The target was a DUF2283 domain-containing protein.

Target sequence: MSEYVDKLDERVSILKEALVKKNDNPDYDFDEVKAVDMLIKFIIYFHEDEENKVDGLYIYMDDDGLIVNAEYFVKENDDITIISLNDEQLELIVELFTDVFTVNVE

Starting minibinder sequence: GYTVRVRRERVGNEEYVFVDADVVGETFEERLEYAREVIAEVYRLKRRYPDTYILVVIRIRRA

All structures and binding effects described here were predicted by computation, and none was measured.

## Step 1: F28→Y + I39→M

In the binder's first helix, F28 rested against target F97, and I39 against target F42, F101 and V103. Together, F28→Y + I39→M were predicted to be very harmful, and the starting design was kept. The variant could not be placed reliably on the target. Either the added hydroxyl or the more flexible methionine may have suited these nonpolar surfaces poorly.

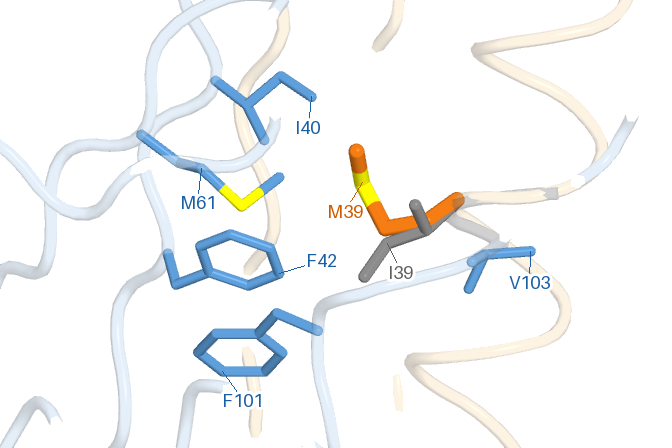
I39→M overlaid on the earlier pose, with the old side chain in gray, the new one in orange and target I40, F42, M61, F101 and V103 in blue. Throughout, dashed lines are the polar contacts of just the one model drawn; the description keeps to bonds found in a majority of the models.

## Step 2: I39→W

The single swap I39→W put a large indole in place of the isoleucine facing target F42, F101 and V103. Predicted affinity decreased sharply relative to the start. No dependable binding geometry emerged, and the likeliest explanation was that tryptophan, although hydrophobic, was too bulky for the space among these residues.

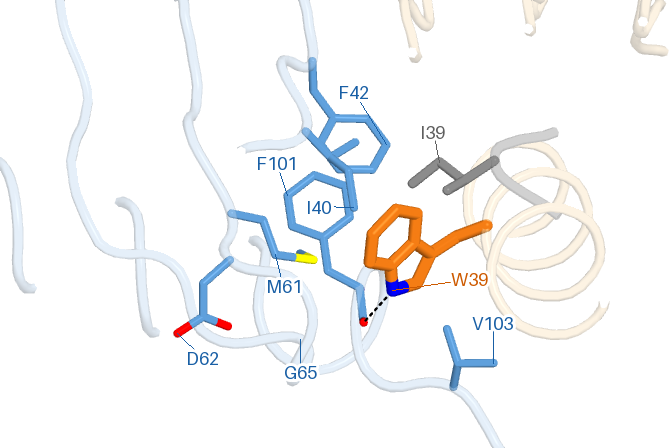
I39→W among target I40, F42, M61, F101 and V103.

## Step 3: R36→A + L55→V

R36→A + L55→V shortened two binder side chains. Helix residue R36 had hydrogen-bonded to the backbone of target D99 and V100, while L55, on the third strand, only grazed target L39. The predicted effect was strongly negative, and the modelled complex was uncertain. Alanine cannot replace arginine's side-chain hydrogen bonds, which offered a plausible cause, although the valine may have contributed.

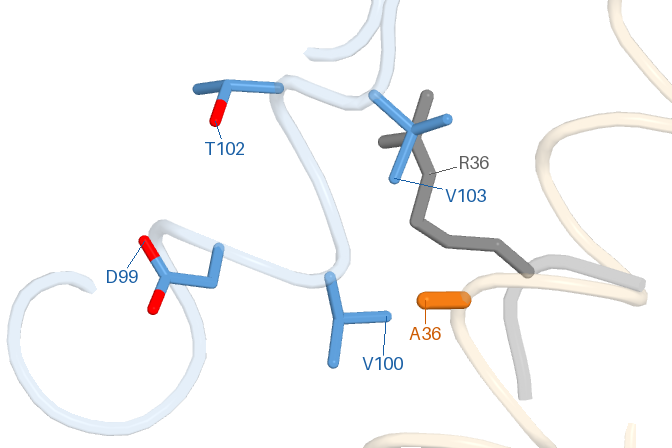
R36→A beside target D99, V100, T102 and V103.

## Step 4: Y53→M + V56→S

Binder loop residue Y53 lay against target D37, and strand residue V56 touched target I40 while forming backbone hydrogen bonds with target L39 and K41. With Y53→M + V56→S, predicted affinity decreased greatly, and no new contacts could be assigned. Serine is polar and favors strands less than valine does, so it may have weakened the pairing; loss of the aromatic ring could also have mattered.

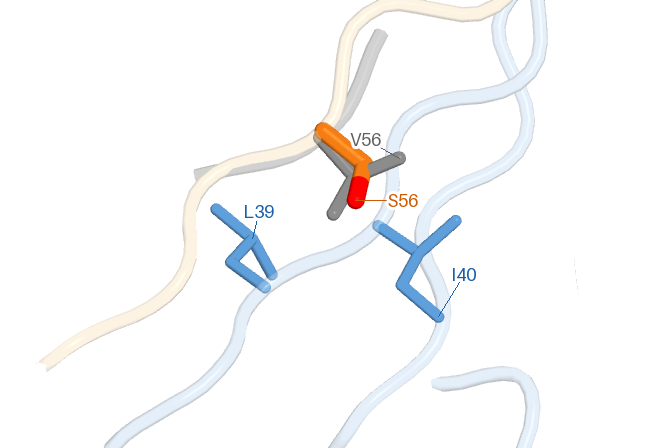
V56→S superimposed on the earlier pose, near target L39 and I40.

## Step 5: R61→Y

R61→Y altered the far end of the binder's third strand, where the arginine lay against target Y45 and E48, making a hydrogen bond to the first and a salt bridge to the second. This swap alone was predicted to be highly harmful. The binder's position became uncertain, probably in part because neutral tyrosine could not preserve the charge pairing.

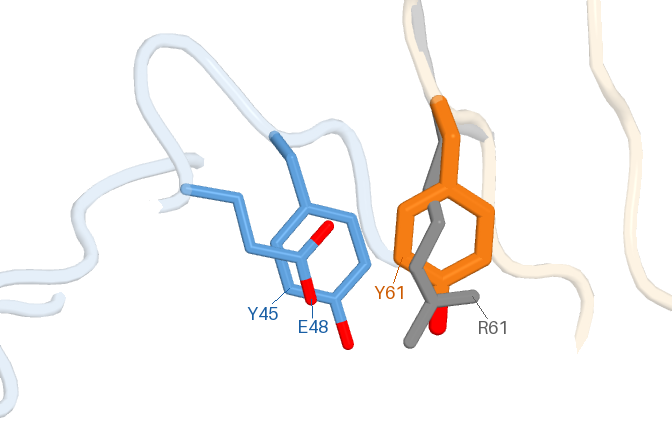
R61→Y overlaid on the earlier pose, with target Y45 and E48.

## Step 6: V56→I + I60→L

Two conservative swaps, V56→I + I60→L, fell on the same binder strand. V56 had paired with the backbone of target L39 and K41, and I60 with that of target I43 and Y45; their side chains met target I40 and I44, respectively. The predicted effect was severely negative, leaving no trustworthy arrangement to inspect. Since both replacements were hydrophobic, side-chain shape seemed to matter at one or both sites.

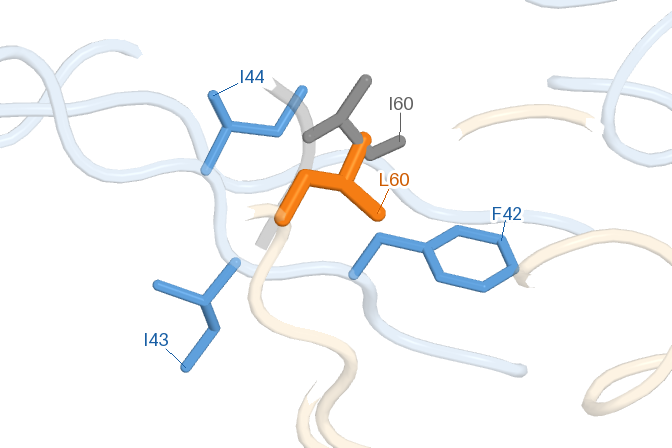
I60→L next to target F42, I43 and I44.

## Step 7: T52→D

Binder T52, in the loop preceding that strand, made only glancing contact with target D37. T52→D decreased predicted affinity by a wide margin. No reliable complex was obtained, and so slight an original contact explained little, but repulsion between the new carboxylate and target D37 was one possibility.

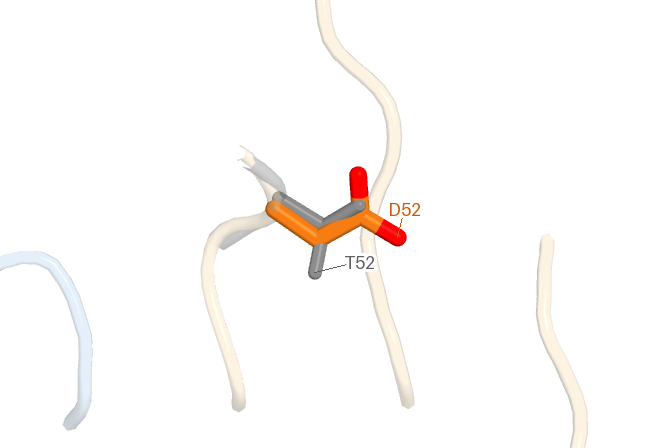
T52→D placed on the earlier pose, with no target residue near enough to be drawn.

## Step 8: Y53→H + I60→F

Y53→H + I60→F replaced the binder tyrosine lying on target D37 and the strand-paired isoleucine touching target I44. The pair was predicted to be very harmful, so the start remained the best design so far. The variant's binding mode was unresolved. A phenyl ring may have crowded the paired strands, or the smaller histidine may have covered target D37 less well.

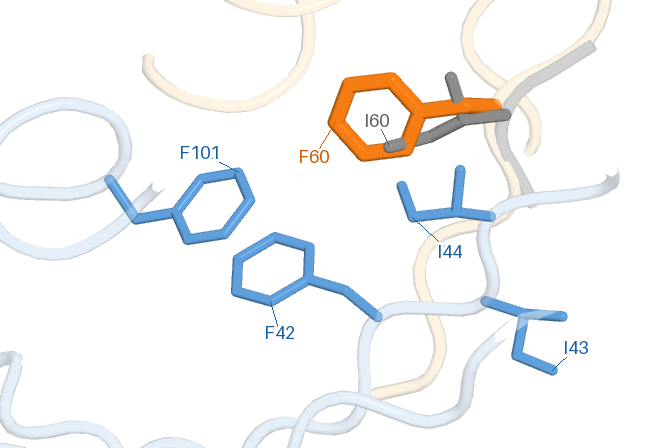
I60→F with target F42, I43, I44 and F101.

## Step 9: I39→L

I39→L moved a methyl branch within the binder side chain that met target F42, F101 and V103. Predicted affinity increased, and this variant became the best design so far. The leucine retained all three partners and also reached target I40 and M61. Its shape apparently filled this hydrophobic pocket more completely without the bulk of tryptophan, and its greater preference for helices may have helped as well.

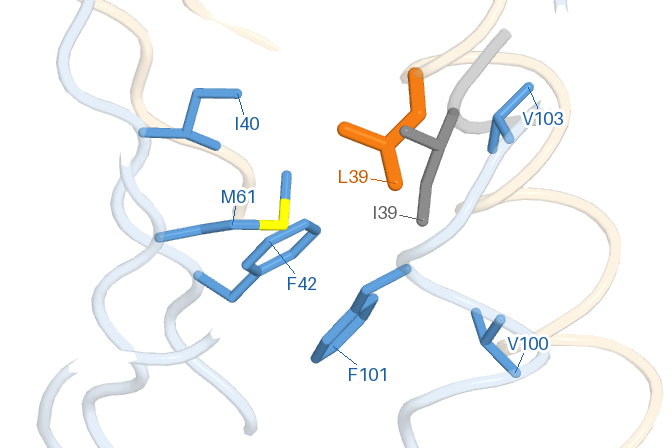
I39→L surrounded by target I40, F42, M61, F101 and V103.

## Step 10: G12→L + A40→W

G12→L + A40→W were added to the design carrying I39→L. Binder loop residue G12 had no consistent target partner, and helix residue A40 just brushed target V103. The predicted effect was strongly negative, and neither swap was kept. With no credible placement of the variant, the cause stayed open: tryptophan may have crowded the interface edge, or the loop may have needed glycine's flexibility.

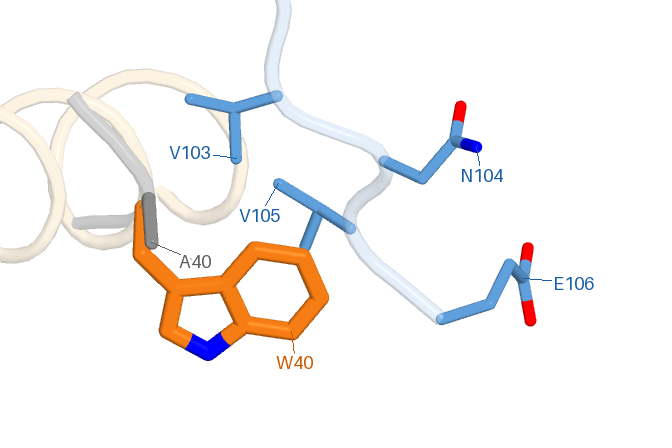
A40→W superimposed on the earlier pose, beside target V103, N104, V105 and E106.

## Step 11: I54→R + V56→L

Binder I54 and V56 paired with the target backbone at D37, L39 and K41, and their side chains touched target M38 and I40. I54→R + V56→L were predicted to be harmful and were not carried forward. The binder was modelled in a different position, where R54 formed a salt bridge with target D87 and L56 made backbone hydrogen bonds with target S84. Losing two strand-favoring residues and placing a charge beside target M38 may have disfavored the original site.

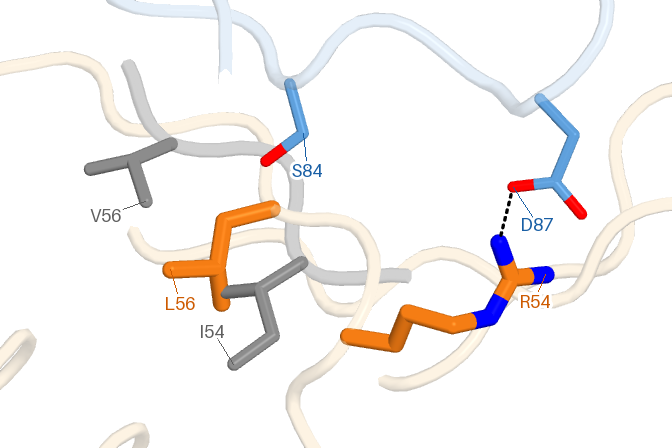
I54→R + V56→L near target S84 and D87, with the old binder overlaid on the new pose.

## Step 12: L32→E + R47→K

L32→E + R47→K changed two widely spaced residues of the binder helix. L32 had contacted target F97 and V100, while R47 leaned on target V105 and hydrogen-bonded to its backbone. Predicted affinity decreased steeply, and the new contacts could not be established. A carboxylate beside nonpolar residues would be costly to shield from water, and lysine might not have reproduced arginine's hydrogen bond.

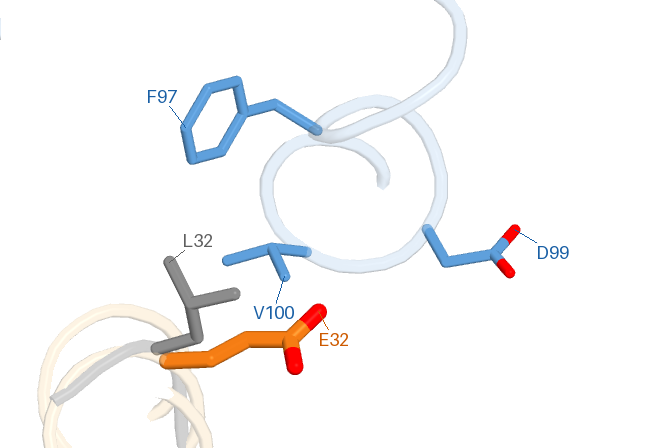
L32→E placed on the earlier pose, near target F97, D99 and V100.

## Step 13: L32→G + I54→F

L32→G + I54→F removed the binder side chain touching target F97 and V100 and enlarged the one resting on target M38. The combination was predicted to be helpful, and both swaps joined I39→L in the best design so far.

G32 scarcely reached target V100, whereas F54 preserved the contact with target M38 and the backbone bonds to target D37 and L39. Elsewhere, binder F28 gained contact with target V100, binder A35 met target F101, and binder R36 picked up a hydrogen bond to the target V100 backbone. Glycine may have let the helix settle closer, and the aromatic ring may have suited methionine, but their contributions could not be separated.

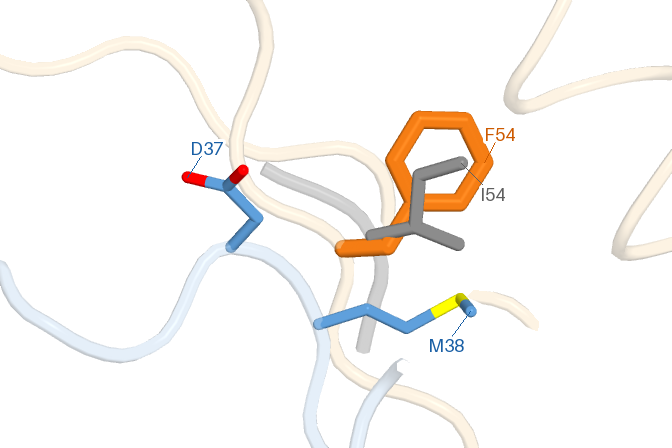
I54→F alongside target D37 and M38.

## Step 14: A40→R + L55→F

Binder A40 and L55 made only marginal contact with target V103 and L39, respectively. The predicted effect of A40→R + L55→F was positive, and both were carried forward. R40 now lay against target V103, while F55 still only skimmed target L39. Arginine's aliphatic stem may have supplied packing while leaving its charge in water. The contacts showed no clear role for the phenylalanine, though it could have shared in the gain.

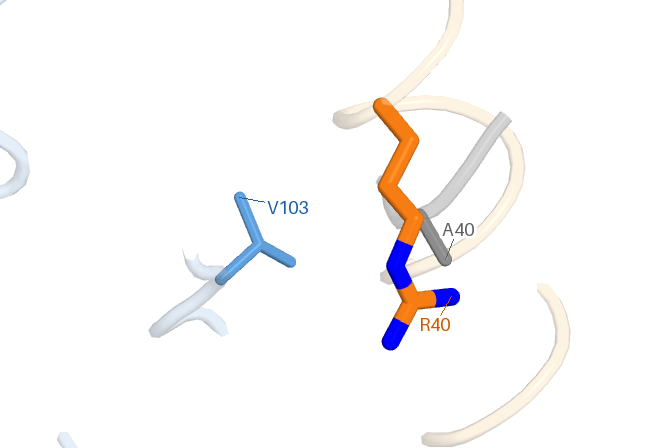
A40→R next to target V103.

## Step 15: R36→H + F55→V

In the updated design, binder R36 touched target V100 and V103 and hydrogen-bonded to the backbone of the former, while binder F55 grazed target L39. R36→H + F55→V decreased predicted affinity markedly and yielded no convincing complex. Histidine may have been too short to make the hydrogen bond. As in step 3, however, the arginine was lost just as valine entered position 55, so either could have been responsible.

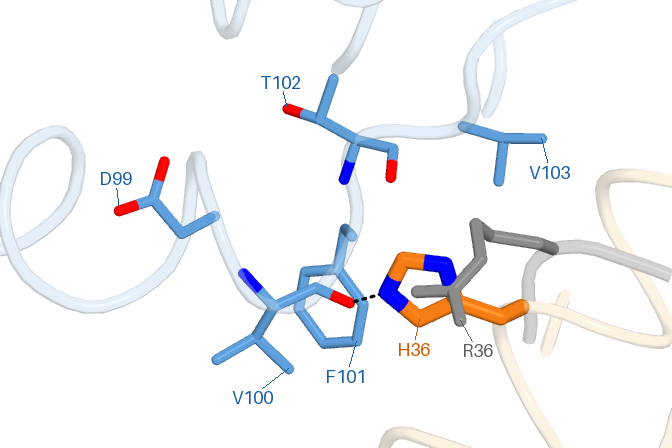
R36→H with target D99, V100, F101, T102 and V103.

## Step 16: Y43→R + T52→A

Binder helix residue Y43 now spanned target M38, V103 and V105, and loop residue T52 lightly touched target D37. Y43→R + T52→A were predicted to be strongly harmful. R43 made only faint contact with target D63 and V103, and A52 had no lasting partner. Losing the ring's broad nonpolar contact seemed the likelier cause, although the loop swap could not be excluded.

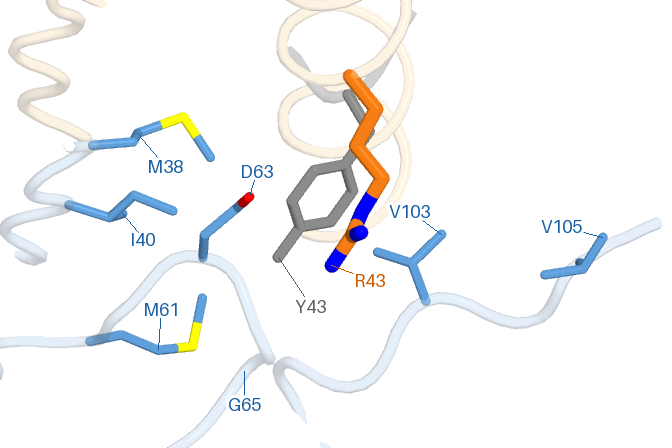
Y43→R amid target M38, D63, V103 and V105.

## Step 17: R40→Y + F54→L

R40→Y + F54→L replaced the binder residues lying against target V103 and M38. A large decrease in predicted affinity followed. Both new side chains kept those partners, but L54 lacked the backbone hydrogen bonds to target D37 and L39, and binder V56 lost contact with target M38. This suggested fraying at one end of the paired strands, without ruling out a cost from the tyrosine.

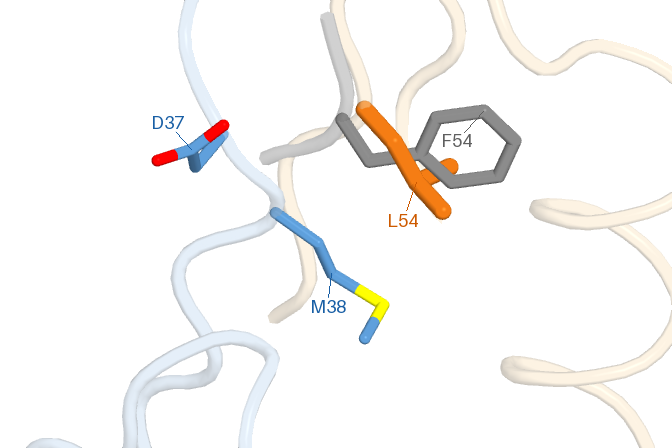
F54→L beside target D37 and M38.

## Step 18: R59→L

On the binder's third strand, R59 stretched across target I43 and Y45. The predicted effect of R59→L was strongly negative, and the swap was dropped. The variant had no well-defined position on the target. Leucine may have lacked the reach to cover both residues, or the positive charge may have mattered near this acidic protein.

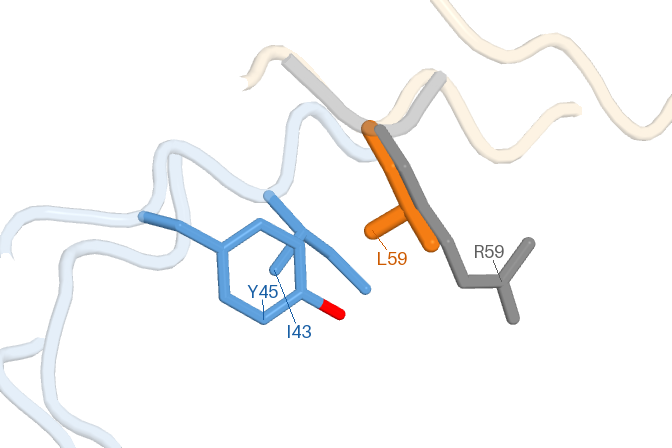
R59→L overlaid on the earlier pose, with target I43 and Y45.

## The final design and the target's preferences

The best design overall came from step 14 and carried L32→G + I39→L + A40→R + I54→F + L55→F. Its predicted affinity was far above that of the start, and its interface was modelled with confidence.

Final sequence: GYTVRVRRERVGNEEYVFVDADVVGETFEERGEYAREVLREVYRLKRRYPDTYFFVVIRIRRA

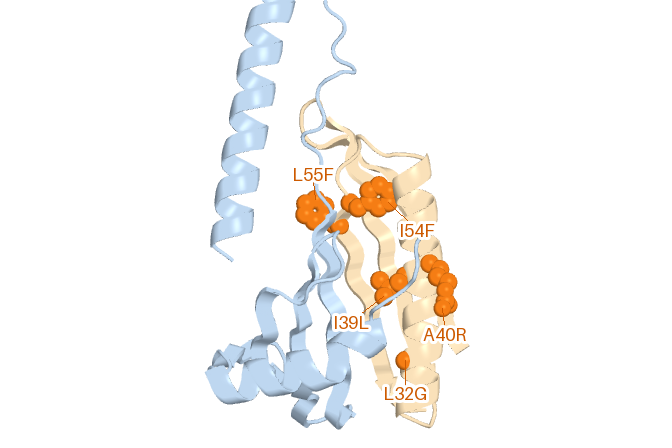
The whole final complex, with the target in pale blue, the binder in pale orange and side chains differing from the start as orange spheres.

The predictions favored a binder strand whose residues 54, 56, 58 and 60 paired with the target backbone from D37 to Y45. The preferred side chains were hydrophobic: F54 against target M38, followed by β-branched V56, I58 and I60. Arginine was favored at binder position 59, across target I43 and Y45, and at 61, opposite target E48, with single swaps supporting both.

On the binder helix, the clearest preference was for leucine at 39, in the pocket formed by target I40, F42, M61, F101 and V103. Paired swaps gave less direct support to aromatic F28 and Y43 on nonpolar surfaces, a small residue at 32, R40 against target V103, and R36 and R47 as hydrogen-bond donors to the target backbone.

The predictions argued against tryptophan at binder position 39, aspartate at 52, leucine at 59 and tyrosine at 61. More tentatively, they disfavored glutamate at 32, large aromatics at 40, arginine at 54, valine at 55 and even conservative changes at 56 and 60.